Designing a nanobody against a Neisseriaceae DUF4279 domain-containing protein

How do you cover a surface where charged and oily side chains sit side by side? This largely helical site on a DUF4279 domain-containing protein from Neisseriaceae mixes glutamates and an arginine with leucines and isoleucines. Burying hydrocarbon generally pays, but stripping water from a neighboring charge is costly unless the binder supplies a polar partner.

The target sequence: METTNLNECHLYFALTGNGFDPDKISTTLSTKATKIVREGSRIPGKIPVCSSWKYGTPLLRNGDVFRLGEIAEELIIPLLPLQEKITELIKIHNLSAIFMVVLTISTDEQDSTPALCFSPAVIEFCHSVGASIELDLYRS

The starting nanobody (VHH): EVQLVESGGGLVQAGGSLGLSCSASGLDISYYSMGWYRQAPGKQREFVARIKPLGRTDYADTVKGRFTISRDNAKNTVYLQMNSLKPEDTAVYYCSSDSLILKSYWGQGTLVTVSS

Predicted structure:
């Protein structure tokens, strides 16, 4: 029997703000963004209202979603040696830092809901760069 | 091009020891969980050991206490020390980039044969 309901997740660290060049973030950190969002790129003068430099996972599904804490820890590993540079960029460009978890939960009553547990390493990284931890929760 | 190259396989008597190495190129192993898997003829590939970027290790129950995974990030190399070998440890051993986020890469394998 096939089910159409899926657990899905996408995690990312982002630097967001106005009037900065996201490509400069990539060069300063020697790290490619997984996604760049440029203010006004969809509707000029309106949306998006901010630019973003994002470093994230691809879309992950099903059993992988139950390992959210491990995924979060793996994602920040390349960023750990960059903490001081990240805090400098935040200060210079007046940026906001966000650690985002986008989670879609299966509506099948027989499916377990994913647990979310952040290791001390993830918590410490977010604290050190002043990142909020945010959850965007959806039903599939 | 990413390459993982295993070495150190061979023939060993039961109760003996053998050390495997996995040299990586095109990939910085310091960012990856690295793992060893094995496949005996006619069997499915099975997990043996994993080492995470922050140093935590996991082992299959069948090898706990006998095998030790380690890494040397400066040499971009992962190791598997196998002690107290048994005939049922006979398999082709594969090194893998055991990532939850990125594409997994696999080596070509190195044969370990344990004779009784």
């Amino acid at each position: 029997m096939e089910t159409t309901n899926l657990n899905e997740c996408h995690l990312y660290f982002a630097l967001t703000g106005n009037g900065f060049d996201p490509d400069k973030i990539s060069t300063t950190l020697s790290t490619k963004a997984t996604k760049i969002v440029r203010e006004g790129s969809r509707i000029p003068g309106k949306i998006p209202v901010c630019s973003s430099w994002k470093y994230g996972t691809p879309l992950l599904r099903n059993g992988d979603v139950f390992r959210l804490g491990e995924i979060a820890e793996e994602l920040i590993i390349p960023l750990l040696p960059l903490q001081e540079k990240i805090t400098e960029l935040i200060k210079i460009h007046n940026l906001s830092a966000i650690f985002m978890v986008v989670l879609t939960i299966s509506t099948d009553e027989q499916d377990s809901t994913p647990a979310l547990c952040f290791s001390p390493a993830v918590i410490e990284f977010c604290h050190s760069v002043g990142a909020s931890i945010e959850l965007d929760l959806y039903r599939s | 091009e990413v390459q993982l190259v295993e070495s150190g396989g061979g023939l060993v008597q039961a109760g003996g020891s053998l050390g495997l190495s996995c040299s990586a190129s095109g990939l910085d192993i310091s960012y990856y969980s690295m793992g060893w898997y094995r496949q005996a003829p006619g069997k499915q590939r099975e997990f043996v050991a994993r080492i995470k970027p922050l140093g935590r290790t996991d082992y299959a129950d069948t090898v706990k206490g006998r095998f030790t995974i380690s890494r040397d990030n400066a040499k971009n190399t992962v190791y598997l020390q196998m002690n107290s070998l048994k005939p049922e440890d006979t398999a082709v051993y594969y090194c893998s980039s055991d990532s939850l986020i990125l594409k997994s890469y696999w080596g070509q394998g190195t044969l370990v044969t344990v004779s009784s």

All structures here are modeled, and every binding outcome is a prediction drawn from them rather than a measurement. Numbering runs sequentially along each chain and follows no antibody scheme.

At the start, the binder's CDR2 forms two salt bridges, K52 to target E70 and R56 to target E73. Binder Y31, P53 and L54 gather around target I77, while L100 and I101 in CDR3 lie against target I71. Each trial is compared with the working design, meaning the best one so far.

Trial 1. Changing K to A at position 52 and L to V at position 100 is predicted to be damaging. Alanine cannot keep the lysine's salt bridge to target E70, and valine has less reach than the leucine lying against target R67, E70 and I71. The variant has no reliable modeled placement, so its new contacts are unknown, and the starting sequence remains the working design.

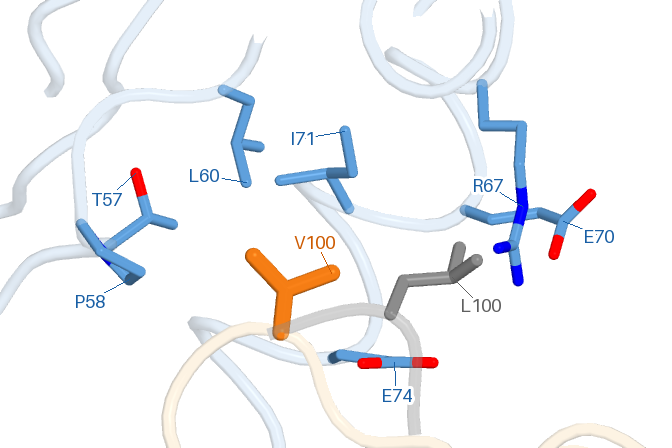
L to V at position 100, with the old side chain in gray, the new one in orange, and target residues including R67, E70, I71 and E74 in blue. Only one of the repeated predictions is pictured each time, with dashes for its possible hydrogen bonds; the discussion ignores those that don't recur across predictions.

Trial 2. With R to M at position 56 and L to V at position 100, predicted binding is reduced. Methionine removes the charge that pairs with target E73, and the side chain facing target I71 is shortened again. The shared valine is a suspect, but each trial also removes a salt bridge and neither gives a trustworthy complex. Both substitutions are dropped.

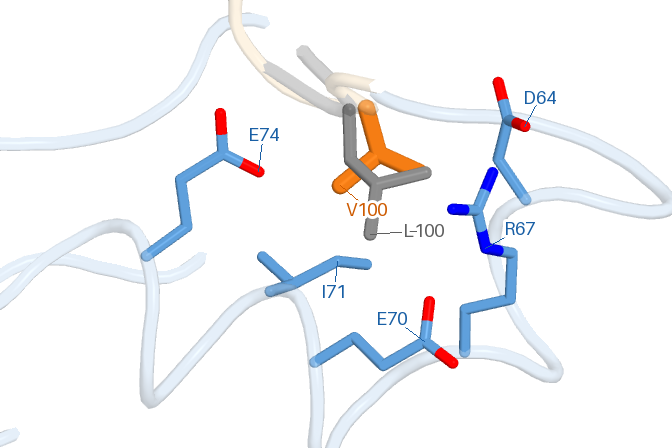
L to V at position 100 beside target D64, R67, E70, I71 and E74.

Trial 3. Substituting L to Y at position 54 and L to V at position 102 is predicted to be strongly damaging. Binder L54 rests on target E73 and I77, whereas binder L102 only grazes target E74. A poor fit for the larger ring is plausible, though the variant's position is too uncertain to check this. The working design stands.

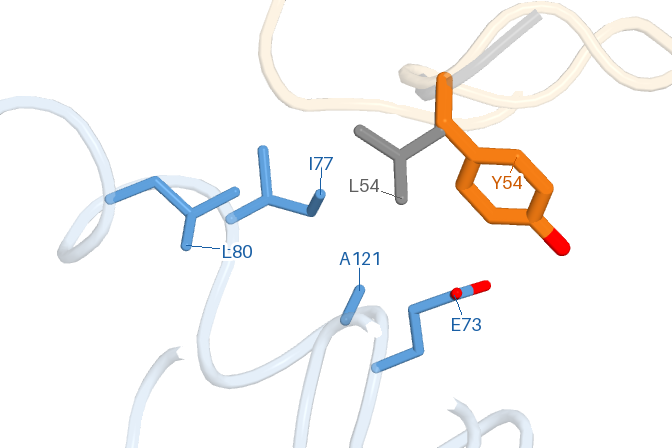
L to Y at position 54, overlaid on the earlier pose near target E73, I77, L80 and A121.

Trial 4. Combining K to A at position 52 with R to M at position 56 improves predicted binding. Two salt bridges give way to close packing. Binder A52 sits against target E70 and E73, while M56 spreads over target G69, E70, C117 and S119 and makes a backbone hydrogen bond to E73. Elsewhere, binder S33 gains a hydrogen bond to target E74 and binder R50 settles against target R67 and E70, although CDR3 loses some packing on E70 and I71. Exposed salt bridges often contribute little, and removing both long cations may let the loop seat more closely. Each substitution fared worse alongside V100, so context appears to matter. Both are carried forward.

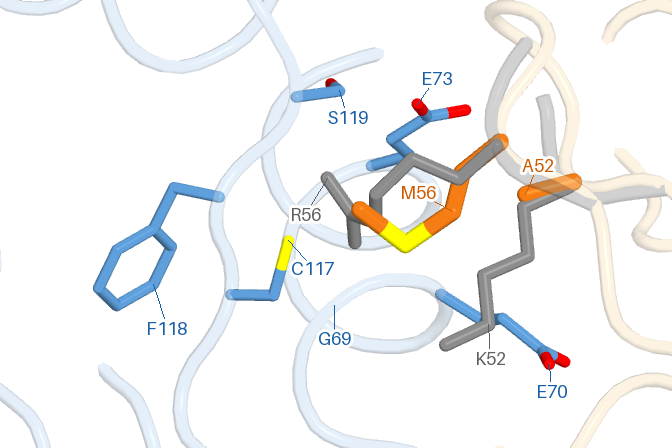
K to A at position 52 and R to M at position 56, with the old binder overlaid on the new pose near target E70, E73, C117 and S119.

Trial 5. Introducing R to Q at position 50 and L to E at position 100 sharply reduces predicted binding. Binder R50 now has a salt bridge to target E70, which glutamine cannot keep. Binder L100 touches target L60, D64, R67 and I71, so glutamate would probably put a charge between hydrophobic groups and another acid. No dependable complex emerges, and neither substitution is kept.

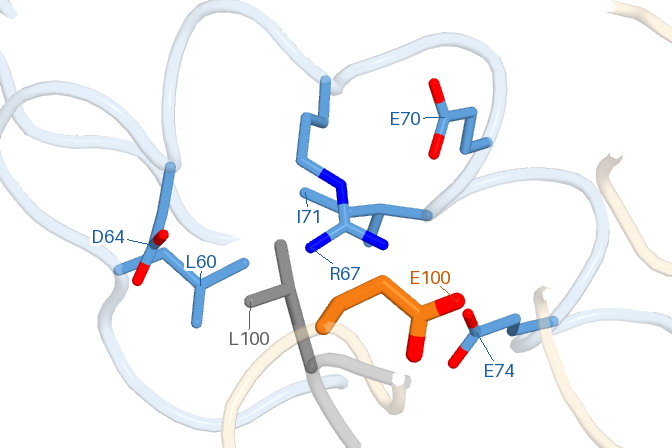
L to E at position 100, overlaid on the earlier pose among target L60, D64, R67 and I71.

Trial 6. The pair L to K at position 54 and G to R at position 55 is predicted to be highly damaging. Both original residues make backbone hydrogen bonds to target E73, and the leucine now covers target I76, I77, L80 and A121 as well. Cations look attractive beside an acidic helix, but lysine likely suits this oily patch poorly, and replacing glycine may strain the turn. The variant cannot be placed with confidence and is discarded.

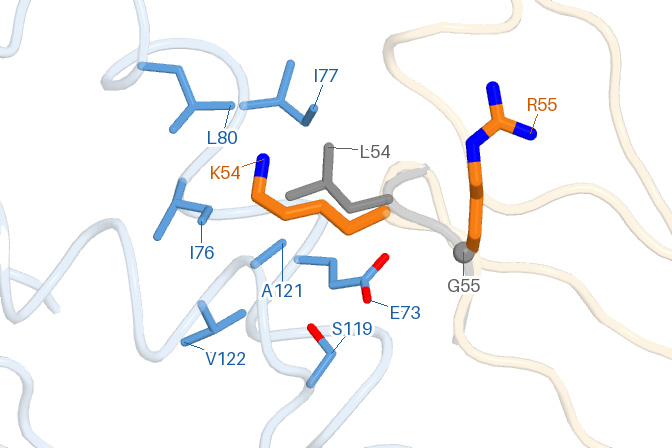
L to K at position 54 and G to R at position 55, overlaid on the earlier pose by target E73, I76, I77 and L80.

Trial 7. With L to V at position 100 and I to L at position 101, predicted binding is greatly improved. Binder V100 keeps the contacts with target L60, D64, R67 and I71. Binder L101 keeps target T57, E74 and L75 and adds I71. Both positions gain backbone hydrogen bonds to target E74, while binder S99 loses its bond to that residue. Moving the beta-branched side chain one place along may let the main chain meet the glutamate more neatly. Given trials 1 and 2, valine cannot take the credit alone. The pair joins the working design.

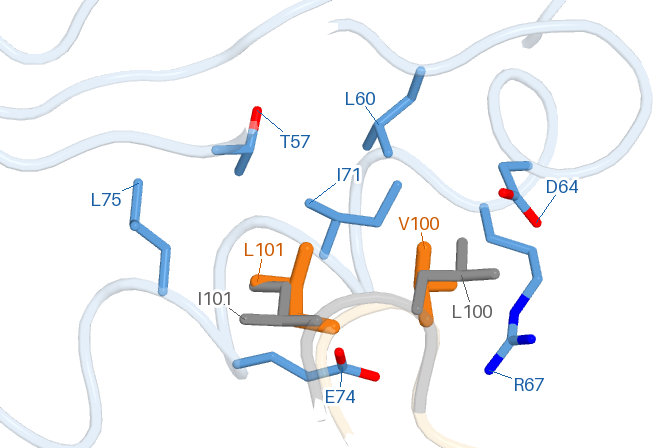
L to V at position 100 and I to L at position 101 against target T57, L60, I71, E74 and L75.

Trial 8. Changing R to W at position 50 and M to W at position 56 is predicted to be severely damaging. The first removes the salt bridge to target E70. The second puts a rigid ring where flexible methionine follows target G69, C117 and S119. Crowding is a reasonable guess, since no convincing bound arrangement is found, and both are rejected.

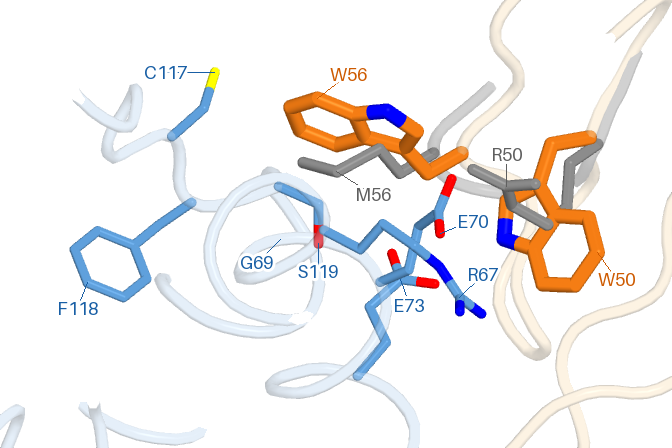
R to W at position 50 and M to W at position 56 near target R67, G69, E70, C117 and S119.

Trial 9. After S to R at position 33 and S to V at position 99, predicted binding is much reduced. Binder S33 hydrogen-bonds to target E74, while binder S99 only brushes target R67 and E74. Arginine could pair with glutamate in principle, but there may be too little room. The new contacts cannot be established, and both serines stay.

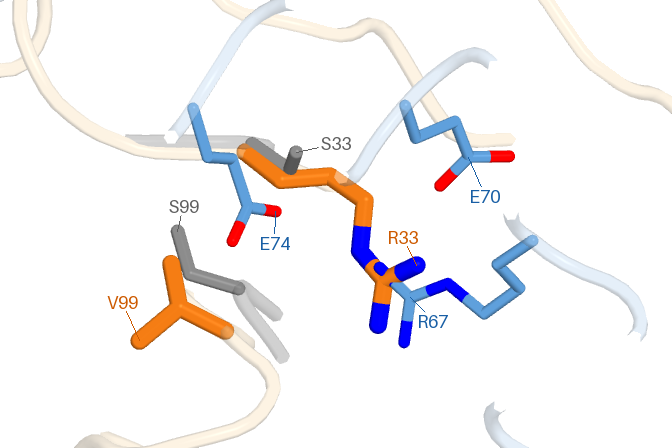
S to R at position 33 and S to V at position 99, overlaid on the earlier pose beside target R67, E70 and E74.

Trial 10. Pairing R to W at position 50 with G to K at position 55 is predicted to be very damaging. The salt bridge to target E70 goes again, along with the glycine whose backbone bonds to target E73. Either loss could explain why the model settles on no clear placement. The working design is unchanged.

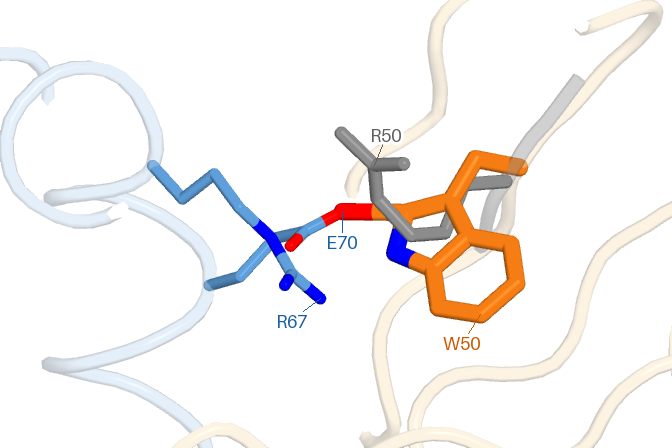
R to W at position 50 next to target R67 and E70.

Trial 11. Substituting R to I at position 50 and D to G at position 58 greatly reduces predicted binding. On paper this relieves two repulsions, binder R50 near target R67 and binder D58 near target E70. However, it also removes the arginine's salt bridge to E70, and glycine may loosen the backbone. Without a credible complex these remain inferences, and the pair is dropped.

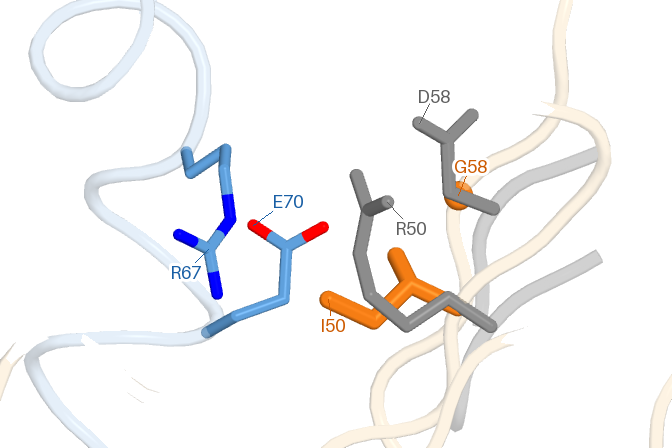
R to I at position 50 and D to G at position 58 facing target R67 and E70.

Trial 12. The combination of S to N at position 30 and R to M at position 50 is predicted to be strongly damaging. Binder position 30 hardly meets target I77 with either residue. Methionine preserves the packing on target R67 and E70 but lacks the salt bridge. In CDR3, V100 slips off target R67, and both V100 and L101 lose their backbone bonds to target E74 as binder S99 regains its own. This suggests that the arginine's charge helps position the wider interface, though its effect is not isolated. Neither substitution is kept.

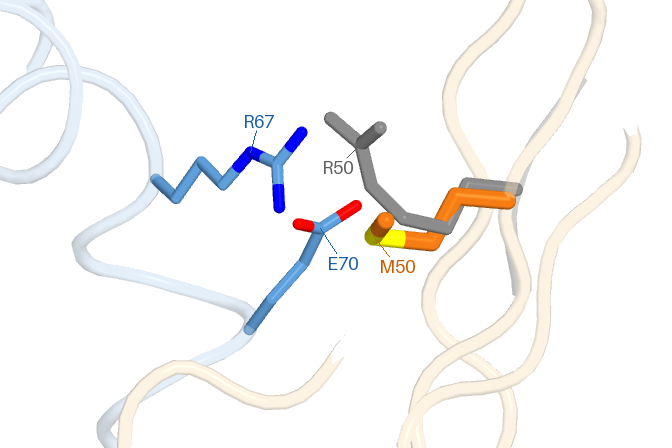
R to M at position 50 with target R67 and E70.

Trial 13. With L to F at position 54 and D to T at position 98, predicted binding is heavily reduced. Binder D98 holds target R67 through a salt bridge and a backbone hydrogen bond, and threonine cannot supply the charge. Phenylalanine is hydrophobic but may be the wrong shape for the patch around target I76 and L80. The modeled placement is too doubtful to separate these effects, and both are set aside.

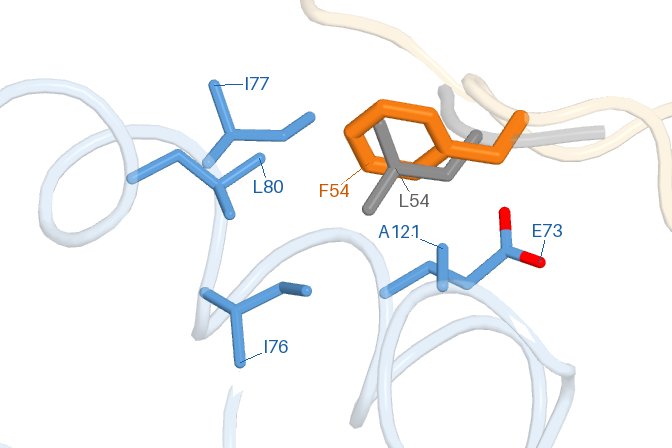
L to F at position 54 among target E73, I76, I77, L80 and A121.

Trial 14. Changing Y to V at position 31 and L to I at position 101 is predicted to be highly damaging. Binder V31 still touches target I77. Binder I101 keeps target T57 and E74 but loses I71, L75 and its backbone bond to E74. The neighboring V100 also loses its bond to that glutamate, while S99 recovers one. V100 alongside I101 has now fared poorly in trials 1, 2 and 14, which suggests that the valine needs leucine next door. The working design keeps Y31 and L101.

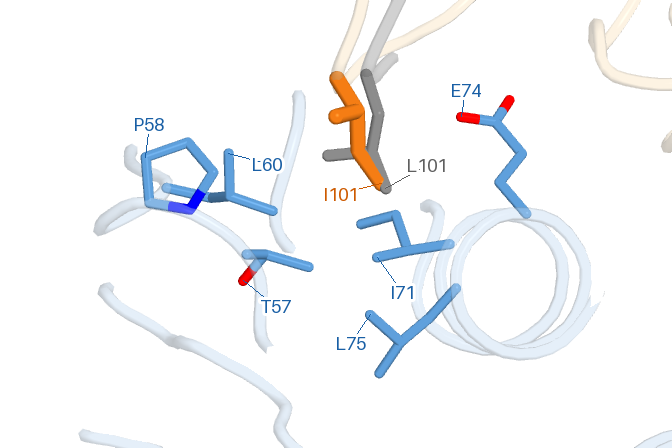
L to I at position 101 near target T57, I71, E74 and L75.

Trial 15. Making Y to A at position 31 and S to L at position 99 leaves predicted binding far lower. Alanine offers less surface to target I77, and leucine adds bulk where serine only skims target R67 and E74. As in trial 9, enlarging position 99 may disturb CDR3, but no reliable structure shows it. The variant is discarded.

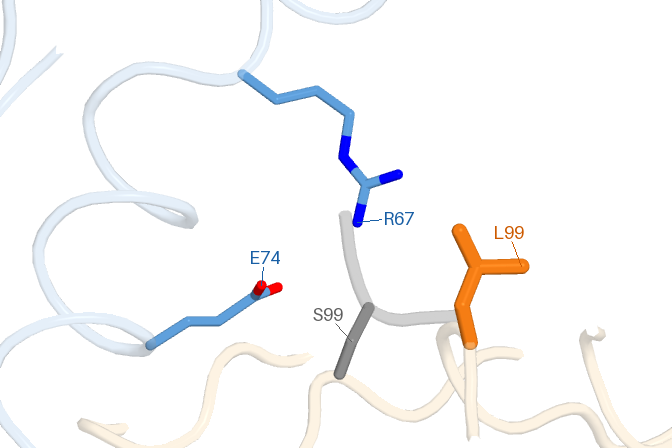
S to L at position 99, overlaid on the earlier pose by target R67 and E74.

Trial 16. Substituting Y to I at position 31 and K to P at position 103 is predicted to be advantageous. Isoleucine lies against target I77 as tyrosine does, and binder position 103 has no lasting target contact before or after. The contacts therefore do not explain the gain. A better aliphatic fit or a stiffer CDR3 is possible, and both substitutions are carried forward.

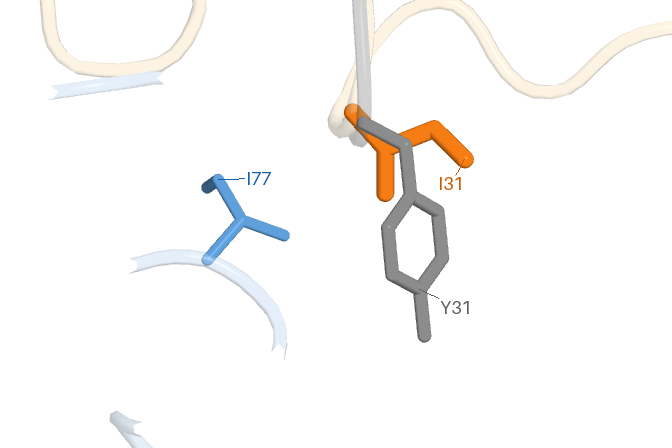
Y to I at position 31 beside target I77.

Trial 17. With R to Q at position 50 and L to F at position 54, predicted binding is greatly reduced. Glutamine gives up the salt bridge to target E70, and a ring replaces the leucine on target I76, I77, L80 and A121. As in the earlier trials containing either substitution, no trustworthy complex results, and neither is adopted.

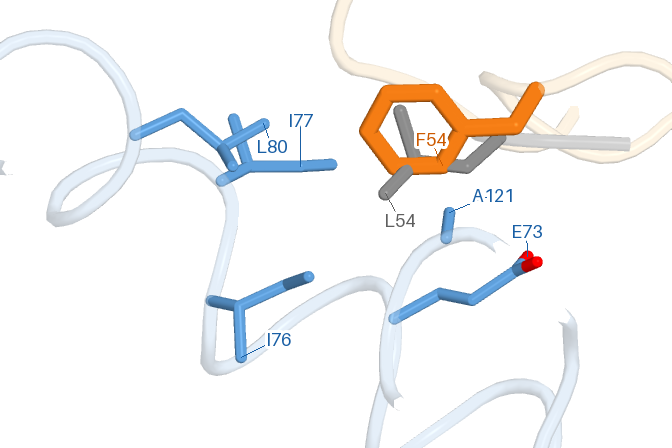
L to F at position 54 facing target E73, I76, I77, L80 and A121.

The best design overall comes from trial 16. It carries I31, A52, M56, V100, L101 and P103, its interface is modeled with confidence, and its predicted binding is greatly improved over the start.

The final sequence: EVQLVESGGGLVQAGGSLGLSCSASGLDISIYSMGWYRQAPGKQREFVARIAPLGMTDYADTVKGRFTISRDNAKNTVYLQMNSLKPEDTAVYYCSSDSVLLPSYWGQGTLVTVSS

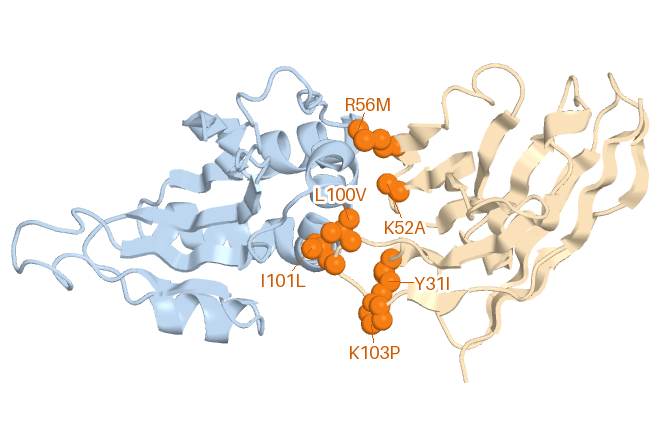
The whole final complex, with the target in pale blue, the binder in pale orange and side chains that differ from the start as orange spheres.

For this target, the predictions favor nonaromatic hydrophobic side chains for packing, with backbone hydrogen bonds serving target E73 and E74. In CDR2, that means a small A52 together with a flexible M56 reaching target C117 to S119, leucine at 54 on the patch around target I76 and L80, and glycine at 55. Binder I31 and P53 cover target I77. In CDR3, V100 and L101 are favored as a pair, spanning target L60, I71 and L75 and bonding to E74, which binder S33 also meets.

Charge is favored at two binder positions, R50 facing target E70 and D98 facing target R67. Every variant that replaces R50 is predicted to bind much less well, even though that arginine sits near a like charge. The predictions also argue against aromatic rings at 54 or 56, cations at 33, 54 or 55, an acid at 100 and extra bulk at 99. All substitutions were made in pairs, so the patterns that recur with different partners, especially at 50 and 54, deserve the most weight.